# Changes to a nanobody directed at Bifidobacterium CTP synthase

The target is CTP synthase from Bifidobacterium.

Target sequence: MVTSYHQARGIIADLYAGHCVTSPEGYENAEHFFVPVDHPPALGFDDDCVRLVDKVTGKIIPVHVFPFDDAGKANIERLRAMDTVYDTTSDTEYLDLLKRYHAKYGEDYFAGNPVYGLKEQQIKADIRQALHEQDQG

Starting nanobody, numbered sequentially along the chain: EVQLVESGGGLVQPGGSLRLSCVGSGRGVIFLAMGWYRQAPGQEPEFLARITYDGDIAYADSVKGRFTISRDLAKSTVYLQMDYLKPEDTAVYYCNAAIKGQRVPAWGQGTQVTVSS

Co-folded model of the target and the binder:
Amino acid sequence: MVTSYHQARGIIADLYAGHCVTSPEGYENAEHFFVPVDHPPALGFDDDCVRLVDKVTGKIIPVHVFPFDDAGKANIERLRAMDTVYDTTSDTEYLDLLKRYHAKYGEDYFAGNPVYGLKEQQIKADIRQALHEQDQG
Amino acid sequence: EVQLVESGGGLVQPGGSLRLSCVGSGRGVIFLAMGWYRQAPGQEPEFLARITYDGDIAYADSVKGRFTISRDLAKSTVYLQMDYLKPEDTAVYYCNAAIKGQRVPAWGQGTQVTVSS
Repeated sequence: MVTSYHQARGIIADLYAGHCVTSPEGYENAEHFFVPVDHPPALGFDDDCVRLVDKVTGKIIPVHVFPFDDAGKANIERLRAMDTVYDTTSDTEYLDLLKRYHAKYGEDYFAGNPVYGLKEQQIKADIRQALHEQDQG
Repeated sequence: EVQLVESGGGLVQPGGSLRLSCVGSGRGVIFLAMGWYRQAPGQEPEFLARITYDGDIAYADSVKGRFTISRDLAKSTVYLQMDYLKPEDTAVYYCNAAIKGQRVPAWGQGTQVTVSS
């Protein structure tokens, strides 16, 4: 069973053999975790698939997001309805920055942002810049 | 609001060439990757090509050697050069883009490509 978002991050990291950066901010519903990643290698013909982690089985479920058919439309709606979840094992300042970014922009920082190869301190600095923080740098 | 606009589709004879363009726009929008997909009537959508902000390129095996993706970062534009076109390439061609801060990619409305005598 996958009982935490931290466990789901591990499963997705293993899928990419460590060739990705997983987000400490992700999404969940009753059945699944969605772990945003940066820089995943291509896995085949369906590179546009979102990969969910099933909470009961731990299996990875590919979900396409092509919006011009009924399945893709439904999948996009389900993904957009998922609740935000955080990896509570992460650095407290980092989580605070991610939460504030989400509150300001309505999307998680890791959705499409290029963090591969960056150290945590650089990612924090990029988030601070995006928040236009004058009191904290 | 993000917009992606495809152009360059049309009718072409077998063996011919077309160059598709996709221009991205939006206030404050940063495009992290752009790609091309197609869908023929009654078929599942098919990934064709993708280029990332750092220049990583991937192609579907079905189009390697015939299609070439390229970009102009200053114009937020991605191109798909399609050579040696076959009737099987007839489809609606879609551009998509990964956008900073967004959970799902943005998609264009599509451009029709028809390869026929």

All structures and binding effects described here are computed predictions, and none has been measured in a laboratory.

## Round 1: R103G

Binder Arg103, in CDR3, lies against target Tyr27 and Phe34 and hydrogen-bonds to the Leu79 backbone, while its own backbone bonds to target Glu107. The R103G variant shows poorer predicted binding than the starting design, which remains the template, or best design so far. The variant cannot be placed reliably, suggesting that the arginine side chain helps anchor the loop.

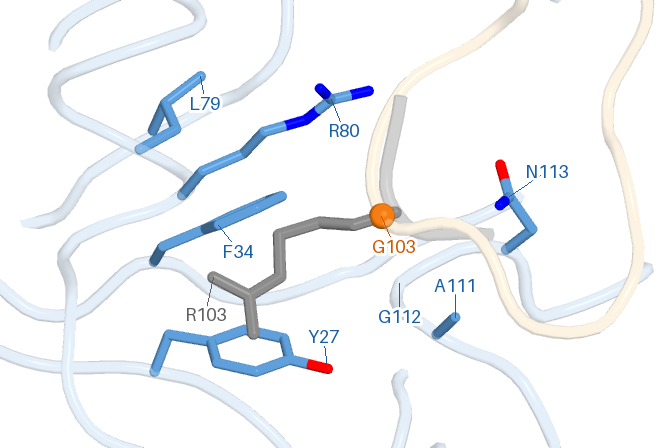
R103G near target Tyr27, Phe34 and Leu79, with the old side chain in gray, the new residue in orange and target residues in blue. Here and below, any dashes link polar atoms that lie close in one sampled model; the discussion ignores those that don't recur across predictions.

## Round 2: A98W

Binder Ala98, also in CDR3, makes no consistent target contact. A98W produces tighter modelled binding, and the variant becomes the template. Trp98 reaches target Val50, probably covering a nonpolar surface too distant for alanine. Binder Val104 also gains contact with target Ile76 and Leu79, and binder Arg103 with target Arg80.

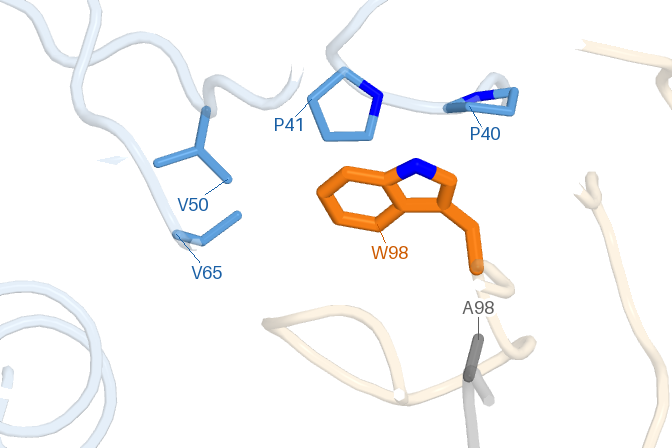
A98W beside target Pro40, Pro41, Val50 and Val65.

## Round 3: R50L

In CDR2, binder Arg50 only grazes target Ala42, Gly44 and Asp46. Predicted affinity improves with R50L, and the change is carried forward. Leu50 rests against target Ala42, and binder Lys100 gains contact with target Asp38. A compact hydrophobic side chain appears to suit this loop better than a long charged one, despite the nearby aspartate.

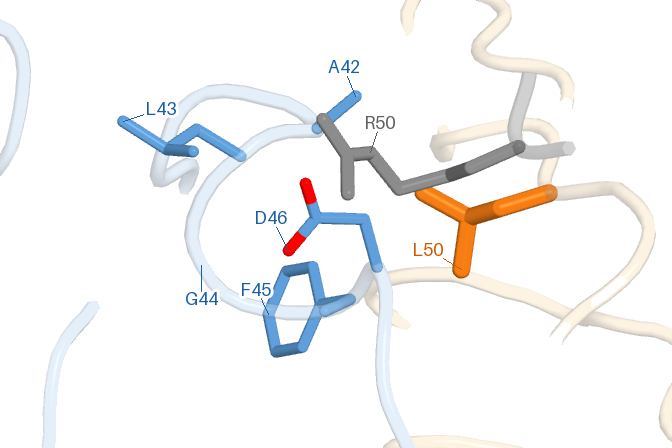
R50L beside the target loop from Ala42 to Asp46.

## Round 4: L32K

Binder Leu32, in CDR1, touches target Asp38. The predicted consequence of L32K is greatly weakened binding, and the change is dropped. No dependable arrangement of the complex emerges, so contacts cannot explain the loss. An acidic neighbour is evidently not enough to make lysine favorable here.

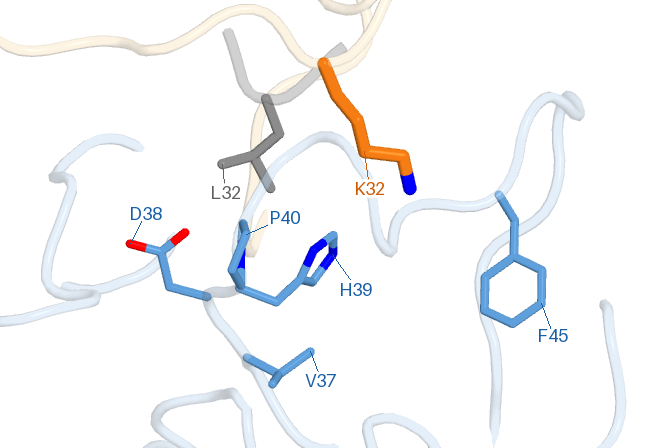
L32K near target Asp38, His39 and Pro40.

## Round 5: R103A

In the template, binder Arg103 contacts target Tyr27, Phe34 and Arg80 and hydrogen-bonds to the backbones of Leu79, Arg80 and Met82. The R103A variant shows much poorer predicted binding and is set aside. Its position on the target is uncertain. A methyl group cannot make those hydrogen bonds, and this template seems to have nothing to compensate.

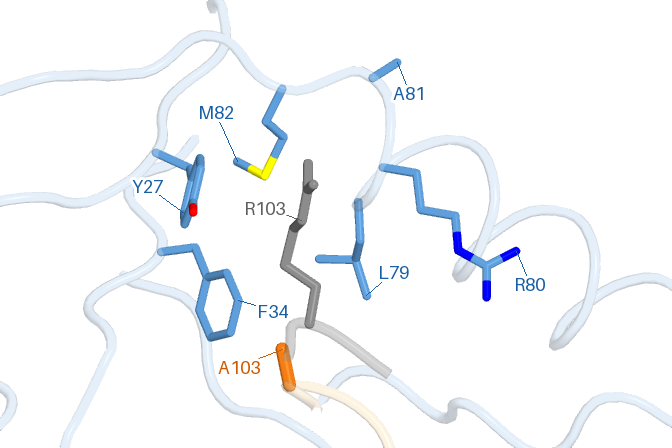
R103A near target Tyr27, Phe34, Leu79, Arg80 and Met82.

## Round 6: A58K

Binder Ala58, in CDR2, has no stable contact with the target. A58K produces weaker computed binding, so the template stands. Lys58 forms a salt bridge with target Asp46, bonds to the Ala42 backbone and touches Leu43. However, the nanobody shifts, gaining some contacts elsewhere while binder Ile30, Tyr37 and Lys100 lose target Pro114, Asp47 and Asp38, respectively. The rearrangement may cost more than the salt bridge returns.

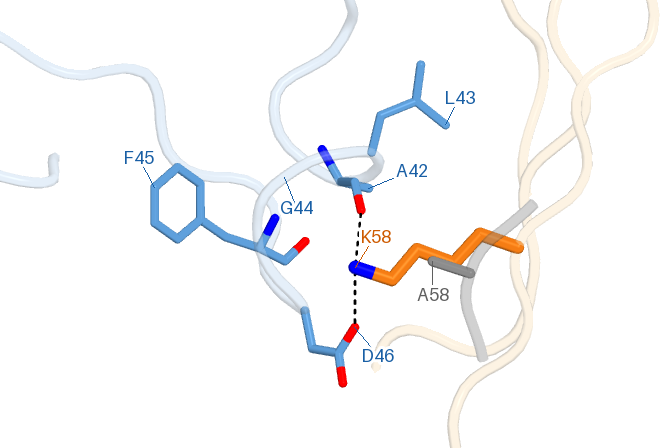
A58K beside target Ala42, Leu43 and Asp46.

## Round 7: L50F and R103Y

L50F replaces the binder leucine touching target Ala42, and R103Y replaces the arginine bonded to the backbone around target Arg80. Predicted affinity declines sharply from the template, and neither change is kept. Phe50 meets target Phe45 and Asp46. Tyr103 retains target Phe34, adds Pro36 and hydrogen-bonds to Asp108 and the Ala111 backbone. The arginine's bonds are gone, and binder Trp98 leaves target Val50. These losses may matter, but neither change can be singled out.

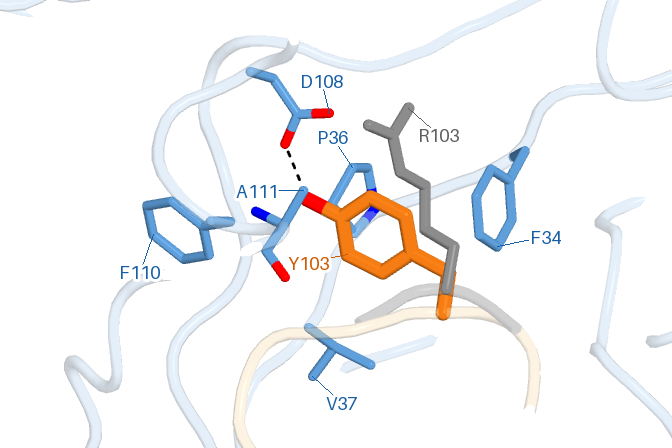
R103Y near target Phe34, Pro36, Asp108 and Ala111, with the old binder superimposed on the new pose.

## Round 8: L50R and G101F

L50R restores arginine where binder Leu50 touches target Ala42, and G101F replaces a CDR3 glycine that brushes target Tyr27 and Ala111. The modelled consequence is weakened binding, and the template is retained. Arg50 contacts target Phe45. Phe101 settles among target Ser23, Pro36, Val37, Asp38, Phe110 and Val115, with a backbone-to-backbone hydrogen bond to Val37. Round 3 suggests that the arginine is the liability.

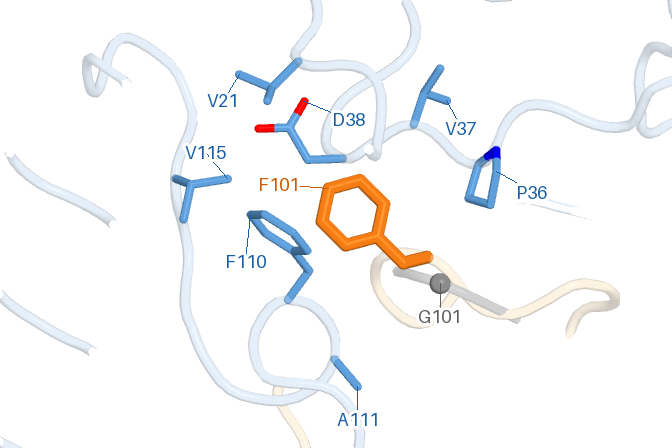
G101F among target Pro36, Val37, Asp38, Phe110 and Val115.

## Round 9: G101F

G101F alone replaces binder Gly101, with its faint contacts to target Tyr27 and Ala111. The variant shows essentially unchanged predicted binding and is not adopted. Phe101 occupies much the same pocket and again bonds to target Val37, while binder Val104 loses target Leu79. Costs elsewhere in the loop may offset the new packing. The comparison also points to L50R as the source of the decline in round 8.

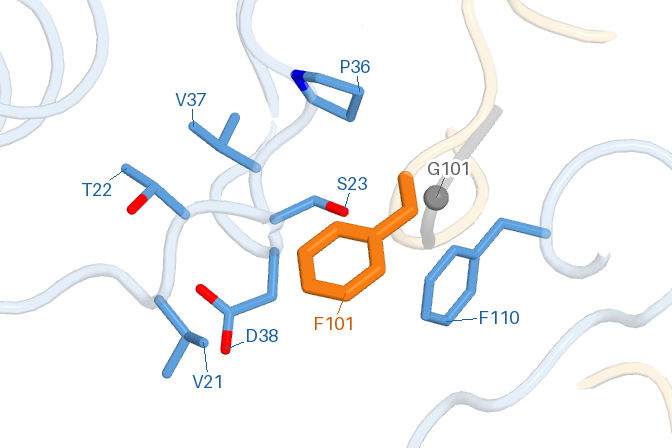
G101F near target Val21, Ser23, Val37 and Phe110, with the old binder superimposed on the new pose.

## Round 10: R103W and P105F

R103W replaces the binder arginine spanning target Tyr27, Phe34 and Arg80, and P105F replaces a CDR3 proline resting on target Val65. Together they produce far weaker predicted binding and are discarded. The complex has no well-defined geometry. Lost hydrogen bonds, added bulk and loss of proline's rigidity are all possible causes.

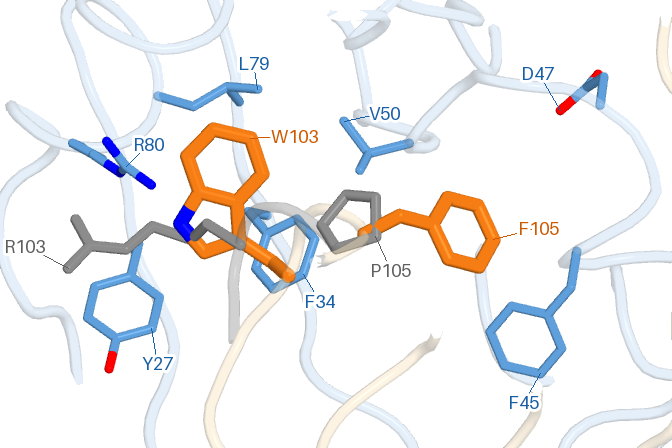
R103W and P105F near target Tyr27, Phe34, Val50 and Leu79, with the variant superimposed on the earlier design's pose.

## Round 11: R103E

R103E reverses the charge of binder Arg103, which bonds to the backbones of target Leu79, Arg80 and Met82. Computed affinity falls far below that of the template, which stays in place. No reliable placement is found. Glutamate is shorter and cannot donate hydrogen bonds to backbone carbonyls, so it probably forfeits this anchor.

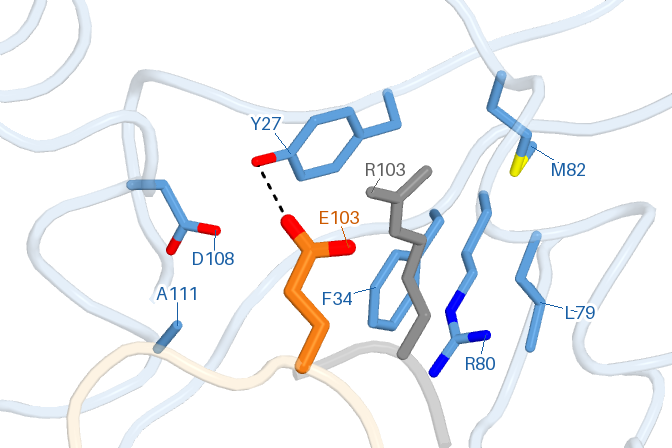
R103E near target Leu79, Arg80, Met82 and Asp108.

## Round 12: G101F and R103A

G101F replaces the binder glycine skimming target Tyr27 and Ala111, while R103A removes the arginine anchored around target Arg80. The predicted consequence is strengthened binding, and both changes enter the template.

Phe101 contacts target Val21, Ser23, Pro36, Val37, Asp38, Phe110, Ala111 and Val115 and makes the backbone bond to Val37. Ala103 touches target Phe34. Binder Trp98 gains target Val65, and binder Glu44 no longer sits close to the like-charged target Asp69, although contacts with target Pro114 and Leu79 are lost.

Separately, G101F is neutral and R103A strongly unfavorable in the predictions, so the gain belongs to the combination. Phe101 plausibly supplies a replacement anchor, and the small alanine may let the loop settle around it.

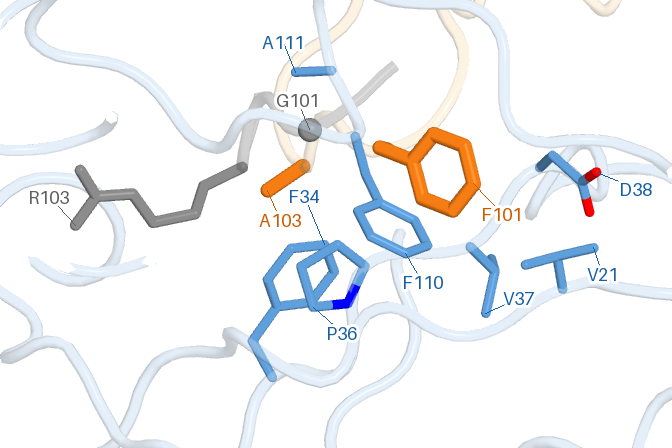
G101F and R103A with target Val21, Phe34, Pro36, Val37 and Phe110.

## Round 13: F101W

Binder Phe101 occupies the largely nonpolar pocket around target Pro36, Val37 and Phe110. The F101W variant shows much poorer modelled binding and is not kept. Trp101 retains most of those neighbours but loses target Ala111 and the Val37 hydrogen bond, while binder Leu32 leaves target His39 and Pro40. The larger ring probably keeps the backbone from seating closely.

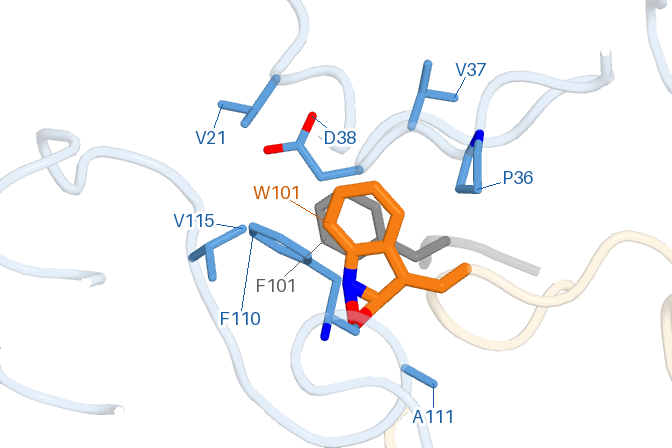
F101W among target Val21, Pro36, Val37, Phe110 and Val115.

## Round 14: W98Y

Binder Trp98 now spans target Pro41, Ala42, Asp48, Val50 and Val65. W98Y produces far weaker predicted binding, so tryptophan stays. Tyr98 keeps only target Pro41, and the nanobody shifts, separating binder Tyr37, Phe47 and Lys100 from their interactions with target Asp47, Asp46 and Asn113. The smaller, more polar ring seems unable to span this surface.

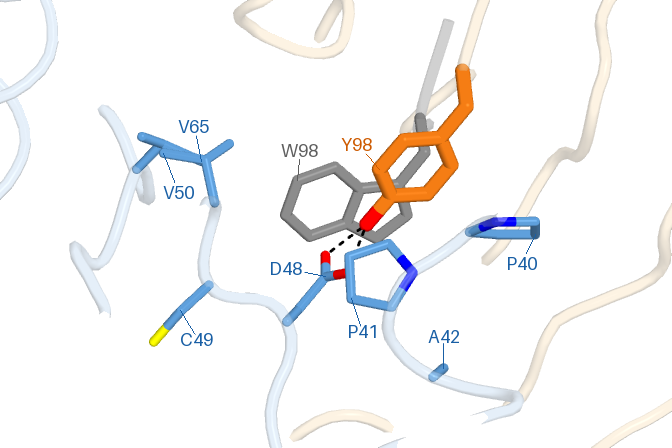
W98Y beside target Pro41, Ala42, Asp48, Val50 and Val65.

## Round 15: F101L and Q102S

F101L replaces the binder ring in the pocket at target Val37, and Q102S shortens the adjacent glutamine, which lightly touches target Phe34 and Ala111. Expected affinity drops steeply from the template, and both changes are rejected. Leu101 loses the pocket contacts, its backbone bonding to that of target Ala111 instead, while Ser102 meets target Pro36. The vacated pocket is a likely cause, but the serine's contribution is unresolved.

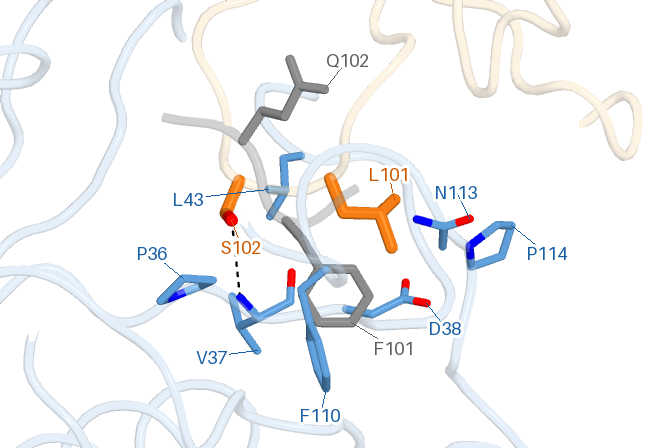
F101L and Q102S near target Pro36, Val37, Asp38 and Phe110.

## Round 16: Y59R and V104A

Y59R replaces a CDR2 tyrosine in marginal contact with target Asp46, and V104A trims a CDR3 valine lying against Ile76 in a target helix. The computed consequence is greatly weakened binding, leaving the template unchanged. The variant cannot be positioned with confidence, so contacts do not reveal which change is responsible.

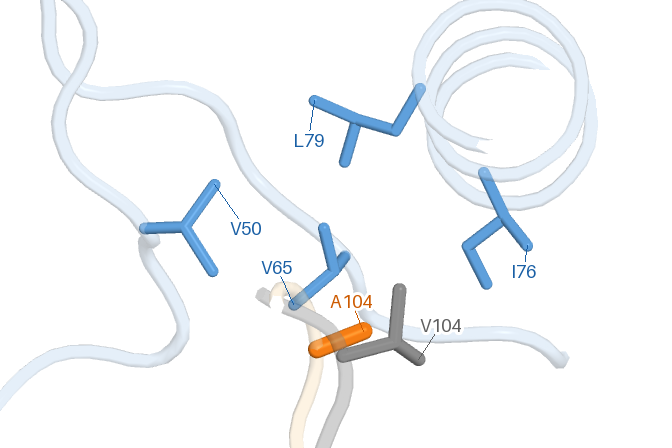
V104A near target Val50, Val65, Ile76 and Leu79.

## The design with R50L, A98W, G101F and R103A

The best design overall comes from round 12. Its interface is confidently modelled, and its predicted binding is far better than that of the starting nanobody.

Final sequence: EVQLVESGGGLVQPGGSLRLSCVGSGRGVIFLAMGWYRQAPGQEPEFLALITYDGDIAYADSVKGRFTISRDLAKSTVYLQMDYLKPEDTAVYYCNAWIKFQAVPAWGQGTQVTVSS

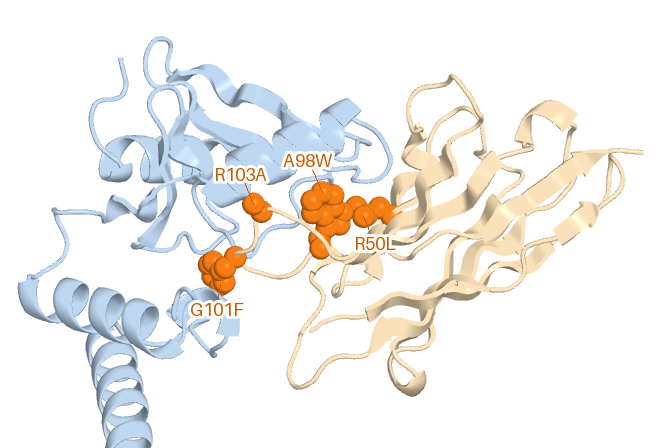
The whole final complex, with the target in pale blue, the binder in pale orange and the side chains changed from the start as orange spheres.

The predictions favor two aromatic anchors in CDR3, each of a particular size. Binder Trp98 covers the surface around target Pro41, Val50 and Val65, while binder Phe101 fills the pocket lined by target Val21, Pro36 and Phe110 and bonds to the Val37 backbone. With Phe101 present, alanine is preferred to arginine at binder position 103. Without it, every tested variant lacking that arginine fares worse. Binder position 50 favors leucine, which finally rests against target Leu43.

The framework also contributes to the modelled interface: binder Gln39, Pro45, Tyr94 and Trp107 cover the target stretch from Val65 to Phe68, and binder Tyr37 and Phe47 meet target Asp46 to Asp48. No substitutions test these positions.

The predictions disfavor tyrosine at binder position 98, tryptophan at 101, lysine at 32 or 58 and arginine at 50. Despite the many aspartates at this site, they favor closely fitted nonpolar side chains and preserved backbone hydrogen bonds over added positive charge.